Reading side-chain swaps in a nanobody against a YtzH-like protein

An aspartate sat midway along a helical stretch of the target, a YtzH-like protein from Bacillaceae, with glutamates and hydrophobic side chains for neighbours. The binder was a nanobody (VHH).

Target sequence: MQLNYRDQLMLLKDILSEHESECCGSVAEYEQLERLIRSLMANAEVNDQLKQSLETIYTYCQNGKNSSDITDFIASHKGQLTQWLEDINALS

Starting nanobody: QLQLVESGGGLVQAGGSLRLSCTASGSPAGMGWFRQGPGKEREFVAYINWKGGITYYADSVKGRFTISRDNAKNTLYLQMNSLKSEDTAVYYCAARERGSVSFSVWGKGTRVTVSS

Co-folded model of the target and the binder:
Amino acid sequence: MQLNYRDQLMLLKDILSEHESECCGSVAEYEQLERLIRSLMANAEVNDQLKQSLETIYTYCQNGKNSSDITDFIASHKGQLTQWLEDINALS
Amino acid sequence: QLQLVESGGGLVQAGGSLRLSCTASGSPAGMGWFRQGPGKEREFVAYINWKGGITYYADSVKGRFTISRDNAKNTLYLQMNSLKSEDTAVYYCAARERGSVSFSVWGKGTRVTVSS
């Protein structure tokens, strides 16, 4: 089953919301998020303003998977996670 | 081991209603319904997050179908109203496991046939 970019955005939002509310994650989850974001970035139907937000979220994933404490890393990004979710909703 | 079992499919006349159920044997994250009509690719129908407060629908079913979940019963529902012949398909329950960005667990499906 191939997911279109709206389905991919739905999954991205759901996982970011889980980070925002639970502050739990893993290196494997971040690596999967990176792949999802790359797919969205390569899709011509995704507008440039949304791609700018996706670039920032990609950096968050890279920093998170390389952090010494993923739970603390996620907790320190709660405000940004909230803003990213709002941005995705407004731009998609 | 997460397993999904659908039920509730059957034959229904156009304009009618049907409710599908999907019981999970574990603790899935978000869950959804997909369907595959004769000779067609499997397509997305509806999705609900693990908390149950956020839902998504394919354009073709908006306003007619309602997804819901009862976490106490570990059961996903799809209420289908105003059914059309185009809704004839095998309906699959699918789940995302924690730590996965894809639907990794699928049920065997339940057949819905809408007659005119």

Every structure and every effect on binding below was computed by a prediction model, not measured. Residues are numbered sequentially along each chain, not by an antibody scheme. All swaps were in the nanobody, and each round was compared with the reference, the best design so far. The first reference was the starting nanobody, which had no reliable placement on the target.

1. After G30Y and V101T, in the first and third binding loops, the nanobody was predicted to bind more loosely. One swap added a bulky ring and the other made a hydrophobic side chain more polar. Neither design docked convincingly, so no contacts explained the loss.

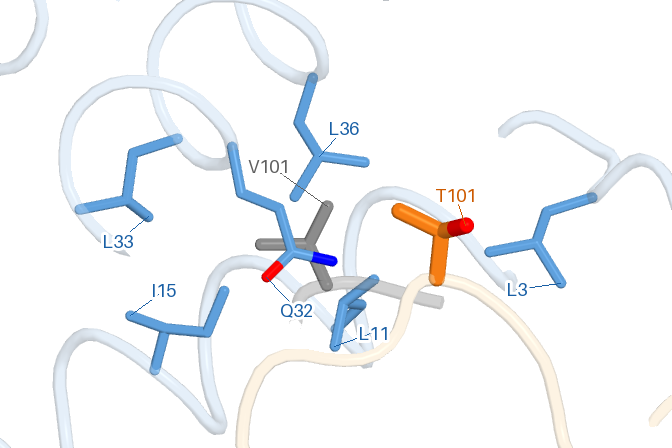
Close-up of V101T near target I15, Q32 and L33, with the old side chain gray, the new one orange and target residues blue. Only one of the repeated predictions is pictured each time, with dashes for its possible hydrogen bonds; some don't hold up in repeat predictions, and the text doesn't count them.

2. Predicted binding, given R98P, dropped. Proline removed a positive charge from the third loop and restricted its backbone, but with the pose still uncertain, neither effect could be tied to a contact.

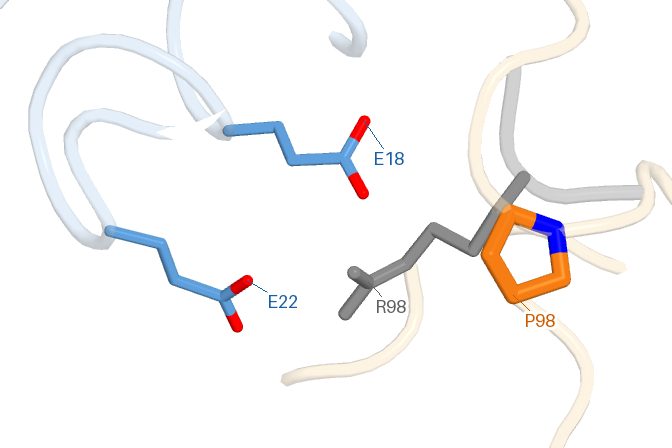
R98P with target E18 and E22.

3. R98E weakened modelled binding. Reversing the charge may have suited this acidic target poorly, although there was again no dependable pose to check that against.

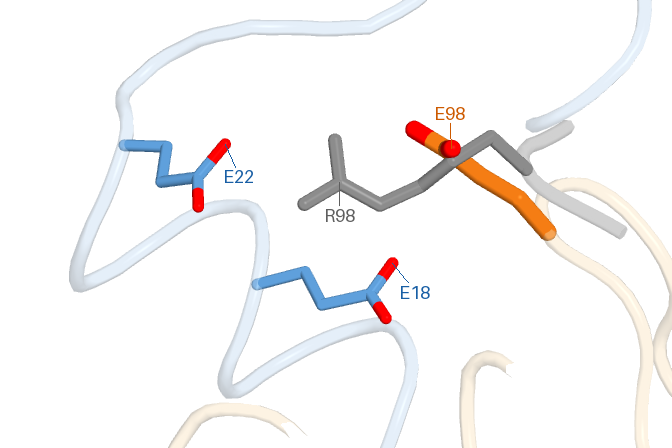
R98E with target E18 and E22.

4. In a word, the prediction for N49K was neutral. A lysine in the second loop left the placement unresolved, and the starting design remained the reference.

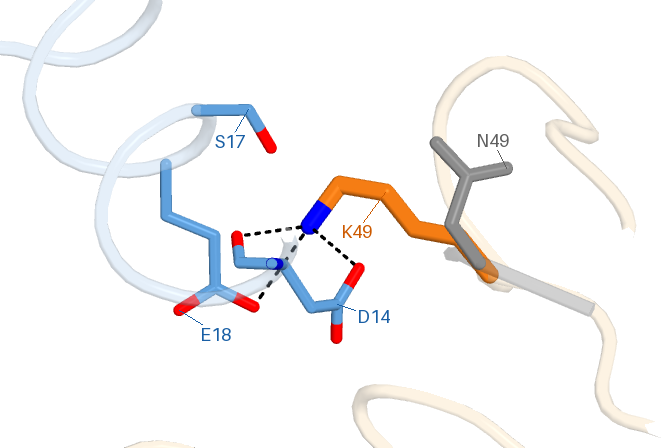
N49K with target D14, S17 and E18.

5. After Y56R, the nanobody was expected to bind tighter. A defined pose emerged, with the arginine lying against target R6, D7 and M10 and forming a salt bridge to D7. In this pose, that attraction plausibly outweighed the repulsion from target R6. Y56R entered the reference.

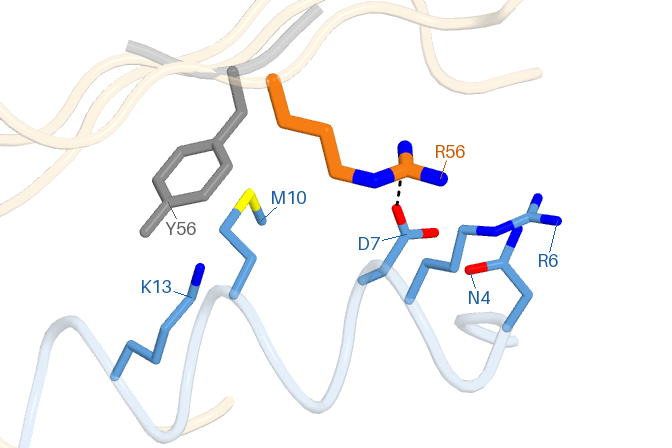
Y56R with target R6, D7 and M10.

6. Computed binding, given S102T, stayed about level. The serine had no consistent partner, and the threonine only grazed target Q32. Its extra methyl group apparently found little to do, and the swap was not kept.

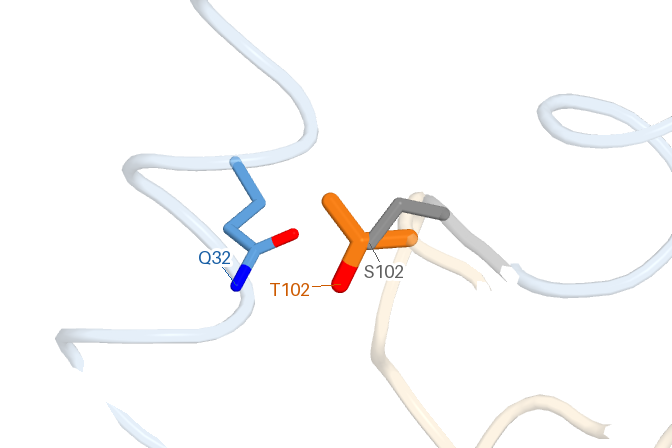
S102T with target Q32.

7. G30K with S100L greatly weakened predicted binding. Nanobody G30 had brushed target D14, and nanobody S100 had brushed target I15 and Q32. The variant lost its defined pose. Lysine near an acid and leucine near an isoleucine look complementary, but there may have been no room for them, and neither could be blamed alone.

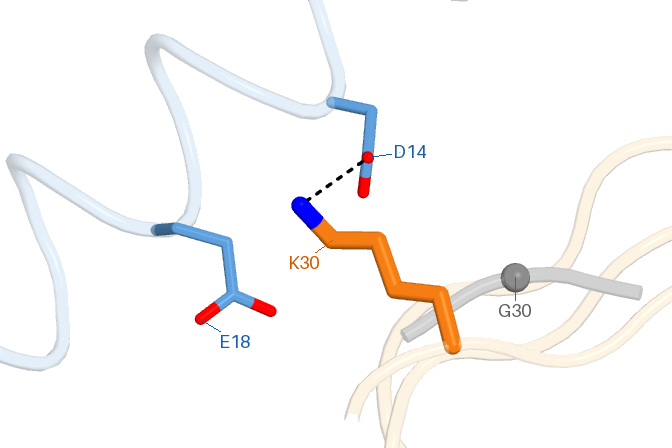
G30K with target D14 and E18.

8. The computed verdict on G30R with R96K was far worse. Nanobody R96 had formed salt bridges with target D14 and E18, while nanobody G30 only skimmed the aspartate. Afterwards the complex could not be placed reliably. Lysine keeps the charge but lacks arginine's broad, forked tip for spanning two acids, though added bulk at position 30 could also have been responsible.

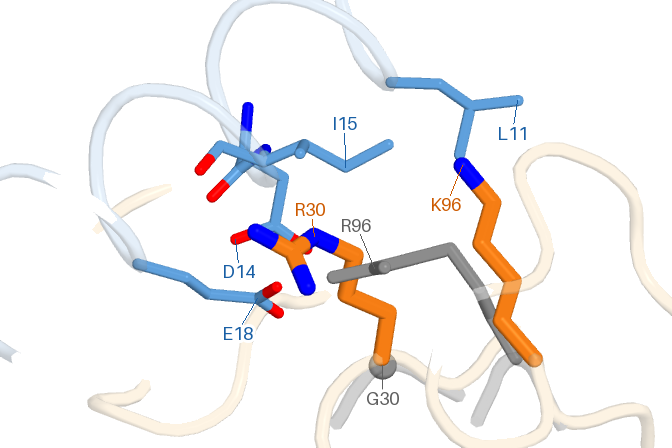
R96K and G30R laid onto the earlier design's pose, with target L11, D14, I15 and E18.

9. After R98P, now on the reference carrying R56, the nanobody was predicted to bind more loosely. Here nanobody R98 had made salt bridges to target E18 and E22 and a hydrogen bond to the backbone of E18. Proline could supply none of these, which probably explained why the pose became uncertain.

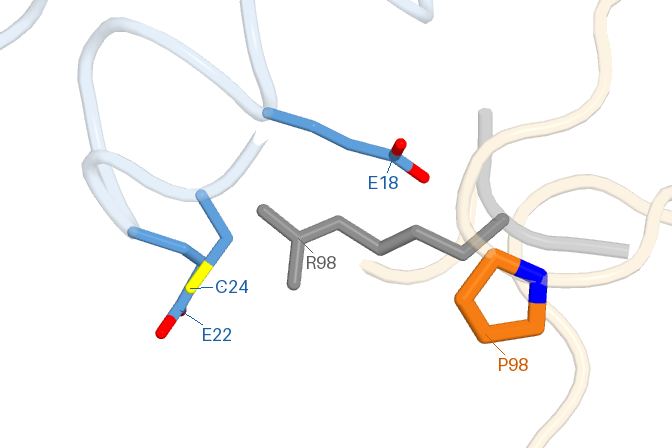
R98P with target E18, E22 and C24.

10. Modelled binding, given G52S and R56Y, rose sharply, and both were carried forward. The restored tyrosine gave up the salt bridge to target D7, escaped the like charge of target R6, and rested on target M10, K13 and D14. The interface shifted too: nanobody F34 met target L3, nanobody F44 met target M10, and nanobody N49 hydrogen-bonded to target E18, while nanobody I54 left target K13 and D14. The new reference differed from the start only by G52S, so the serine evidently mattered. Contacts did not show how, since neither residue at position 52 steadily touched the target, but replacing glycine may have steadied the loop.

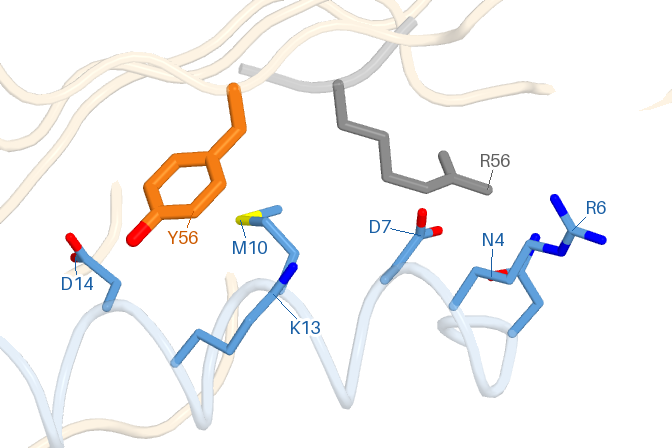
R56Y with target R6, D7, M10, K13 and D14.

11. V101Y greatly weakened expected binding. The valine had nestled among target I15, Q32, L33 and L36, with its backbone hydrogen-bonded to Q32. Tyrosine reached the backbone of target E29 with a new hydrogen bond, but lost both the L36 contact and the bond to Q32. The ring was probably too large to sit as valine had.

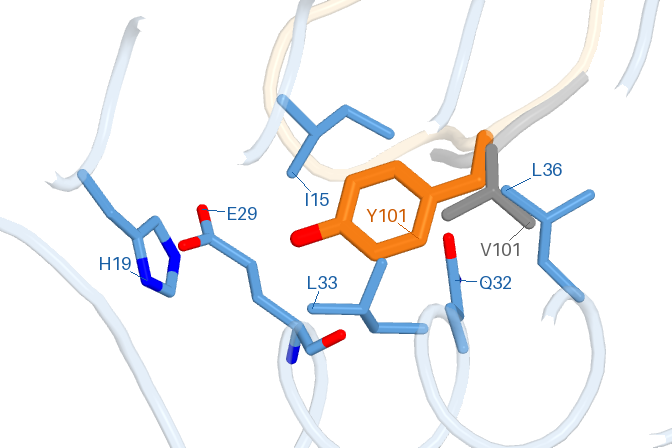
V101Y with target I15, E29, Q32, L33 and L36.

12. Summed up briefly, the prediction for Y56E was far worse. Glutamate gained a salt bridge with target K13 and still touched target M10, but lost the ring's packing against target K13 and D14. The charge pair seemed a poor trade for a broad aromatic surface, particularly near an aspartate.

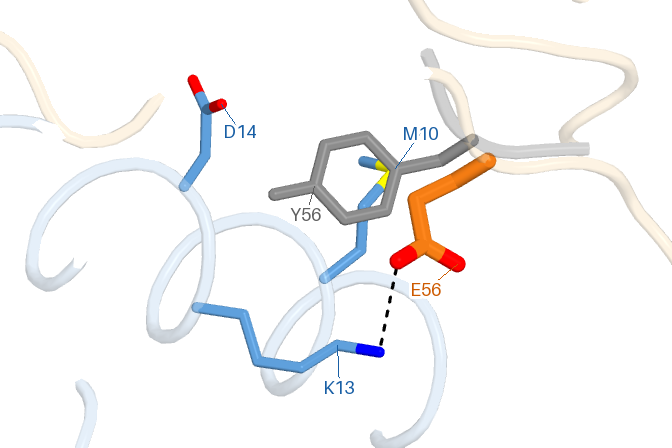
Y56E with target M10, K13 and D14.

13. After S102T, the nanobody was computed to bind tighter, and the swap was kept. Serine had lightly touched target L11, whereas threonine grazed both target L3 and L11. Nanobody Y47 also gained contact with that L11. Unlike in round 6, the position now faced leucines, which may have given the methyl group a use.

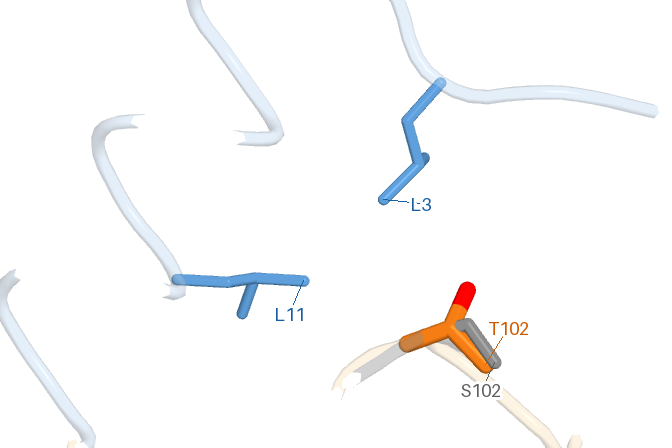
S102T with target L3 and L11.

14. Predicted binding, given R98P, rose, and proline joined the reference. The arginine no longer held the salt bridges seen in round 9, so removing it presumably cost little. Proline had no steady partner either, but nanobody K51 gained a salt bridge to target E22. Meanwhile nanobody Y47 left target L11, and nanobody V101 left target L36. The benefit was probably indirect, perhaps through a stiffer loop.

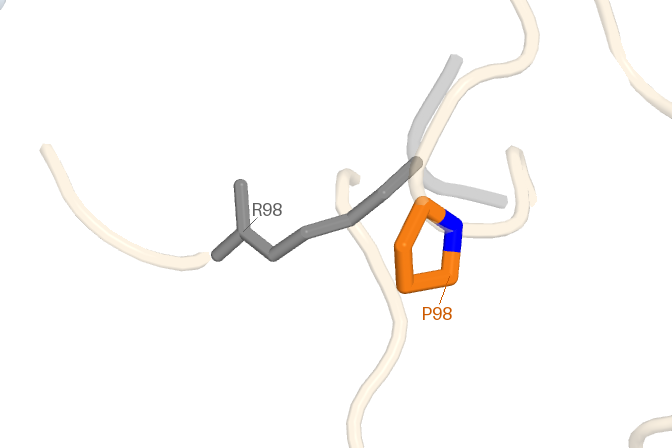
R98P, with no target residue close enough to be drawn.

15. N49L severely weakened modelled binding. The asparagine had hydrogen-bonded to target D14 and E18, and with leucine no trustworthy pose remained. Leucine is similar in size but its side chain cannot donate hydrogen bonds, so it likely left those acids short of a partner.

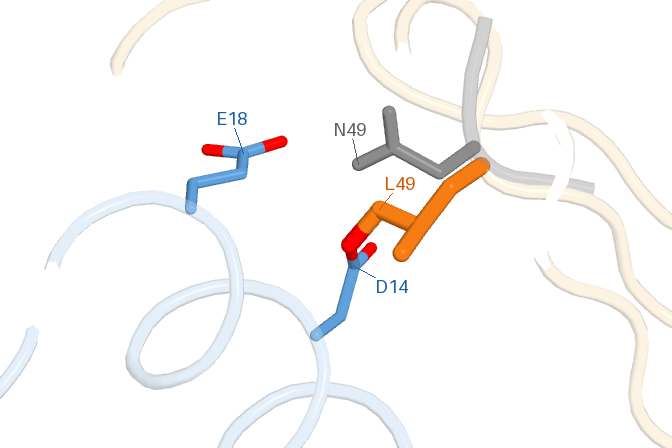
N49L with target D14 and E18.

16. The computed call on R96S was far worse. The arginine had bridged target D14 and E18 while leaning on target I15, and the serine variant had no settled placement. Short and uncharged, serine could presumably replace neither role. Unlike round 8, this round isolated the importance of R96.

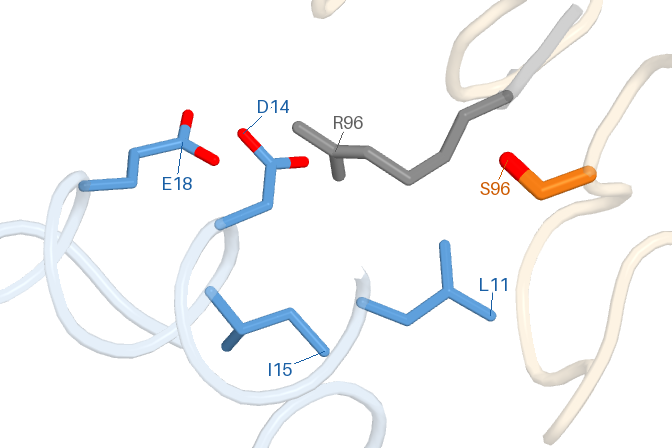
R96S with target L11, D14, I15 and E18.

17. After G99S, the nanobody was expected to bind more loosely. Glycine's backbone hydrogen bond to target Q32 gave way to a bond from serine to target S26. Nanobody Y47 regained target L11 and nanobody V101 regained target L36, yet these did not compensate. Glycine may have allowed a backbone shape that suited the original bond.

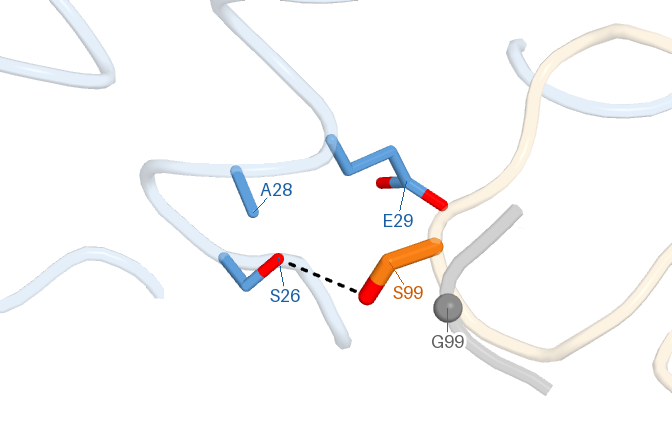
G99S with target S26, A28 and E29.

18. Predicted binding, given Y56R, dropped steeply. Arginine kept tyrosine's contacts with target M10 and K13, but lost target D14 and brought its positive charge close to that lysine. The salt bridge to target D7 from round 5 was absent, which likely explained why the same swap now fared so differently.

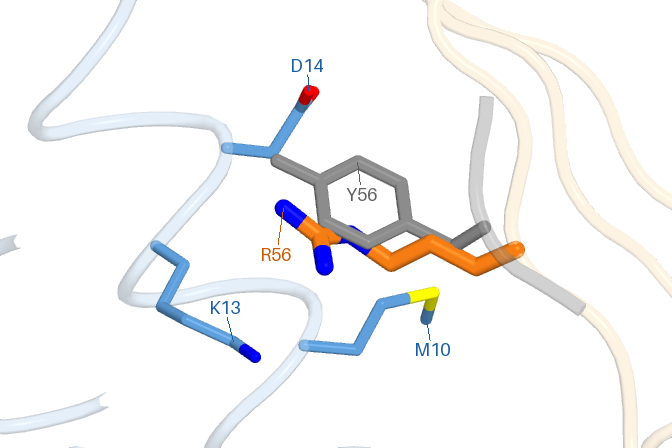
Y56R with target M10, K13 and D14.

The best design was the reference from round 14, which differed from the start by G52S, R98P and S102T. It was predicted to bind far better than the starting nanobody, through a confidently modelled interface.

Final nanobody: QLQLVESGGGLVQAGGSLRLSCTASGSPAGMGWFRQGPGKEREFVAYINWKSGITYYADSVKGRFTISRDNAKNTLYLQMNSLKSEDTAVYYCAAREPGSVTFSVWGKGTRVTVSS

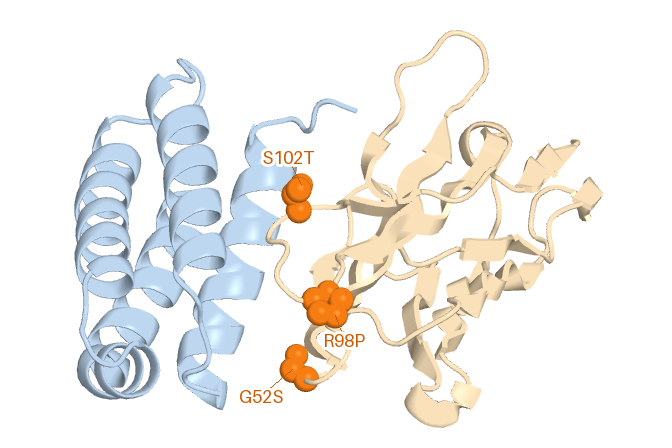
The whole final complex, with the target pale blue, the nanobody pale orange and the side chains that differ from the start as orange spheres.

The predictions favored a binder that met target D14 and E18 with positive charge and hydrogen-bond donors: arginine at 96, asparagine at 49 and tyrosine at 47, with lysine at 51 pairing with target E22. They also favored tyrosine at 56 across target M10, K13 and D14, and a compact valine at 101 against target I15 and L33. The backbones of nanobody G99 and V101 held target Q32. Nanobody F34, F44, F103 and W106 covered the hydrophobic patch of target M1, L3, M10 and L11, although no swap tested them.

Around that core, the predictions favored serine at 52 and, once the interface had shifted, proline at 98 and threonine at 102. In the final arrangement they disfavored a hydrophobic residue at 49, a short neutral one at 96, either charge at 56, serine at 99 and a large ring at 101. Bulky residues at 30 appeared only in losing pairs, so they remained suspect. Because the same swap could help in one pose and hurt in another, each preference depended on which target residues the position faced.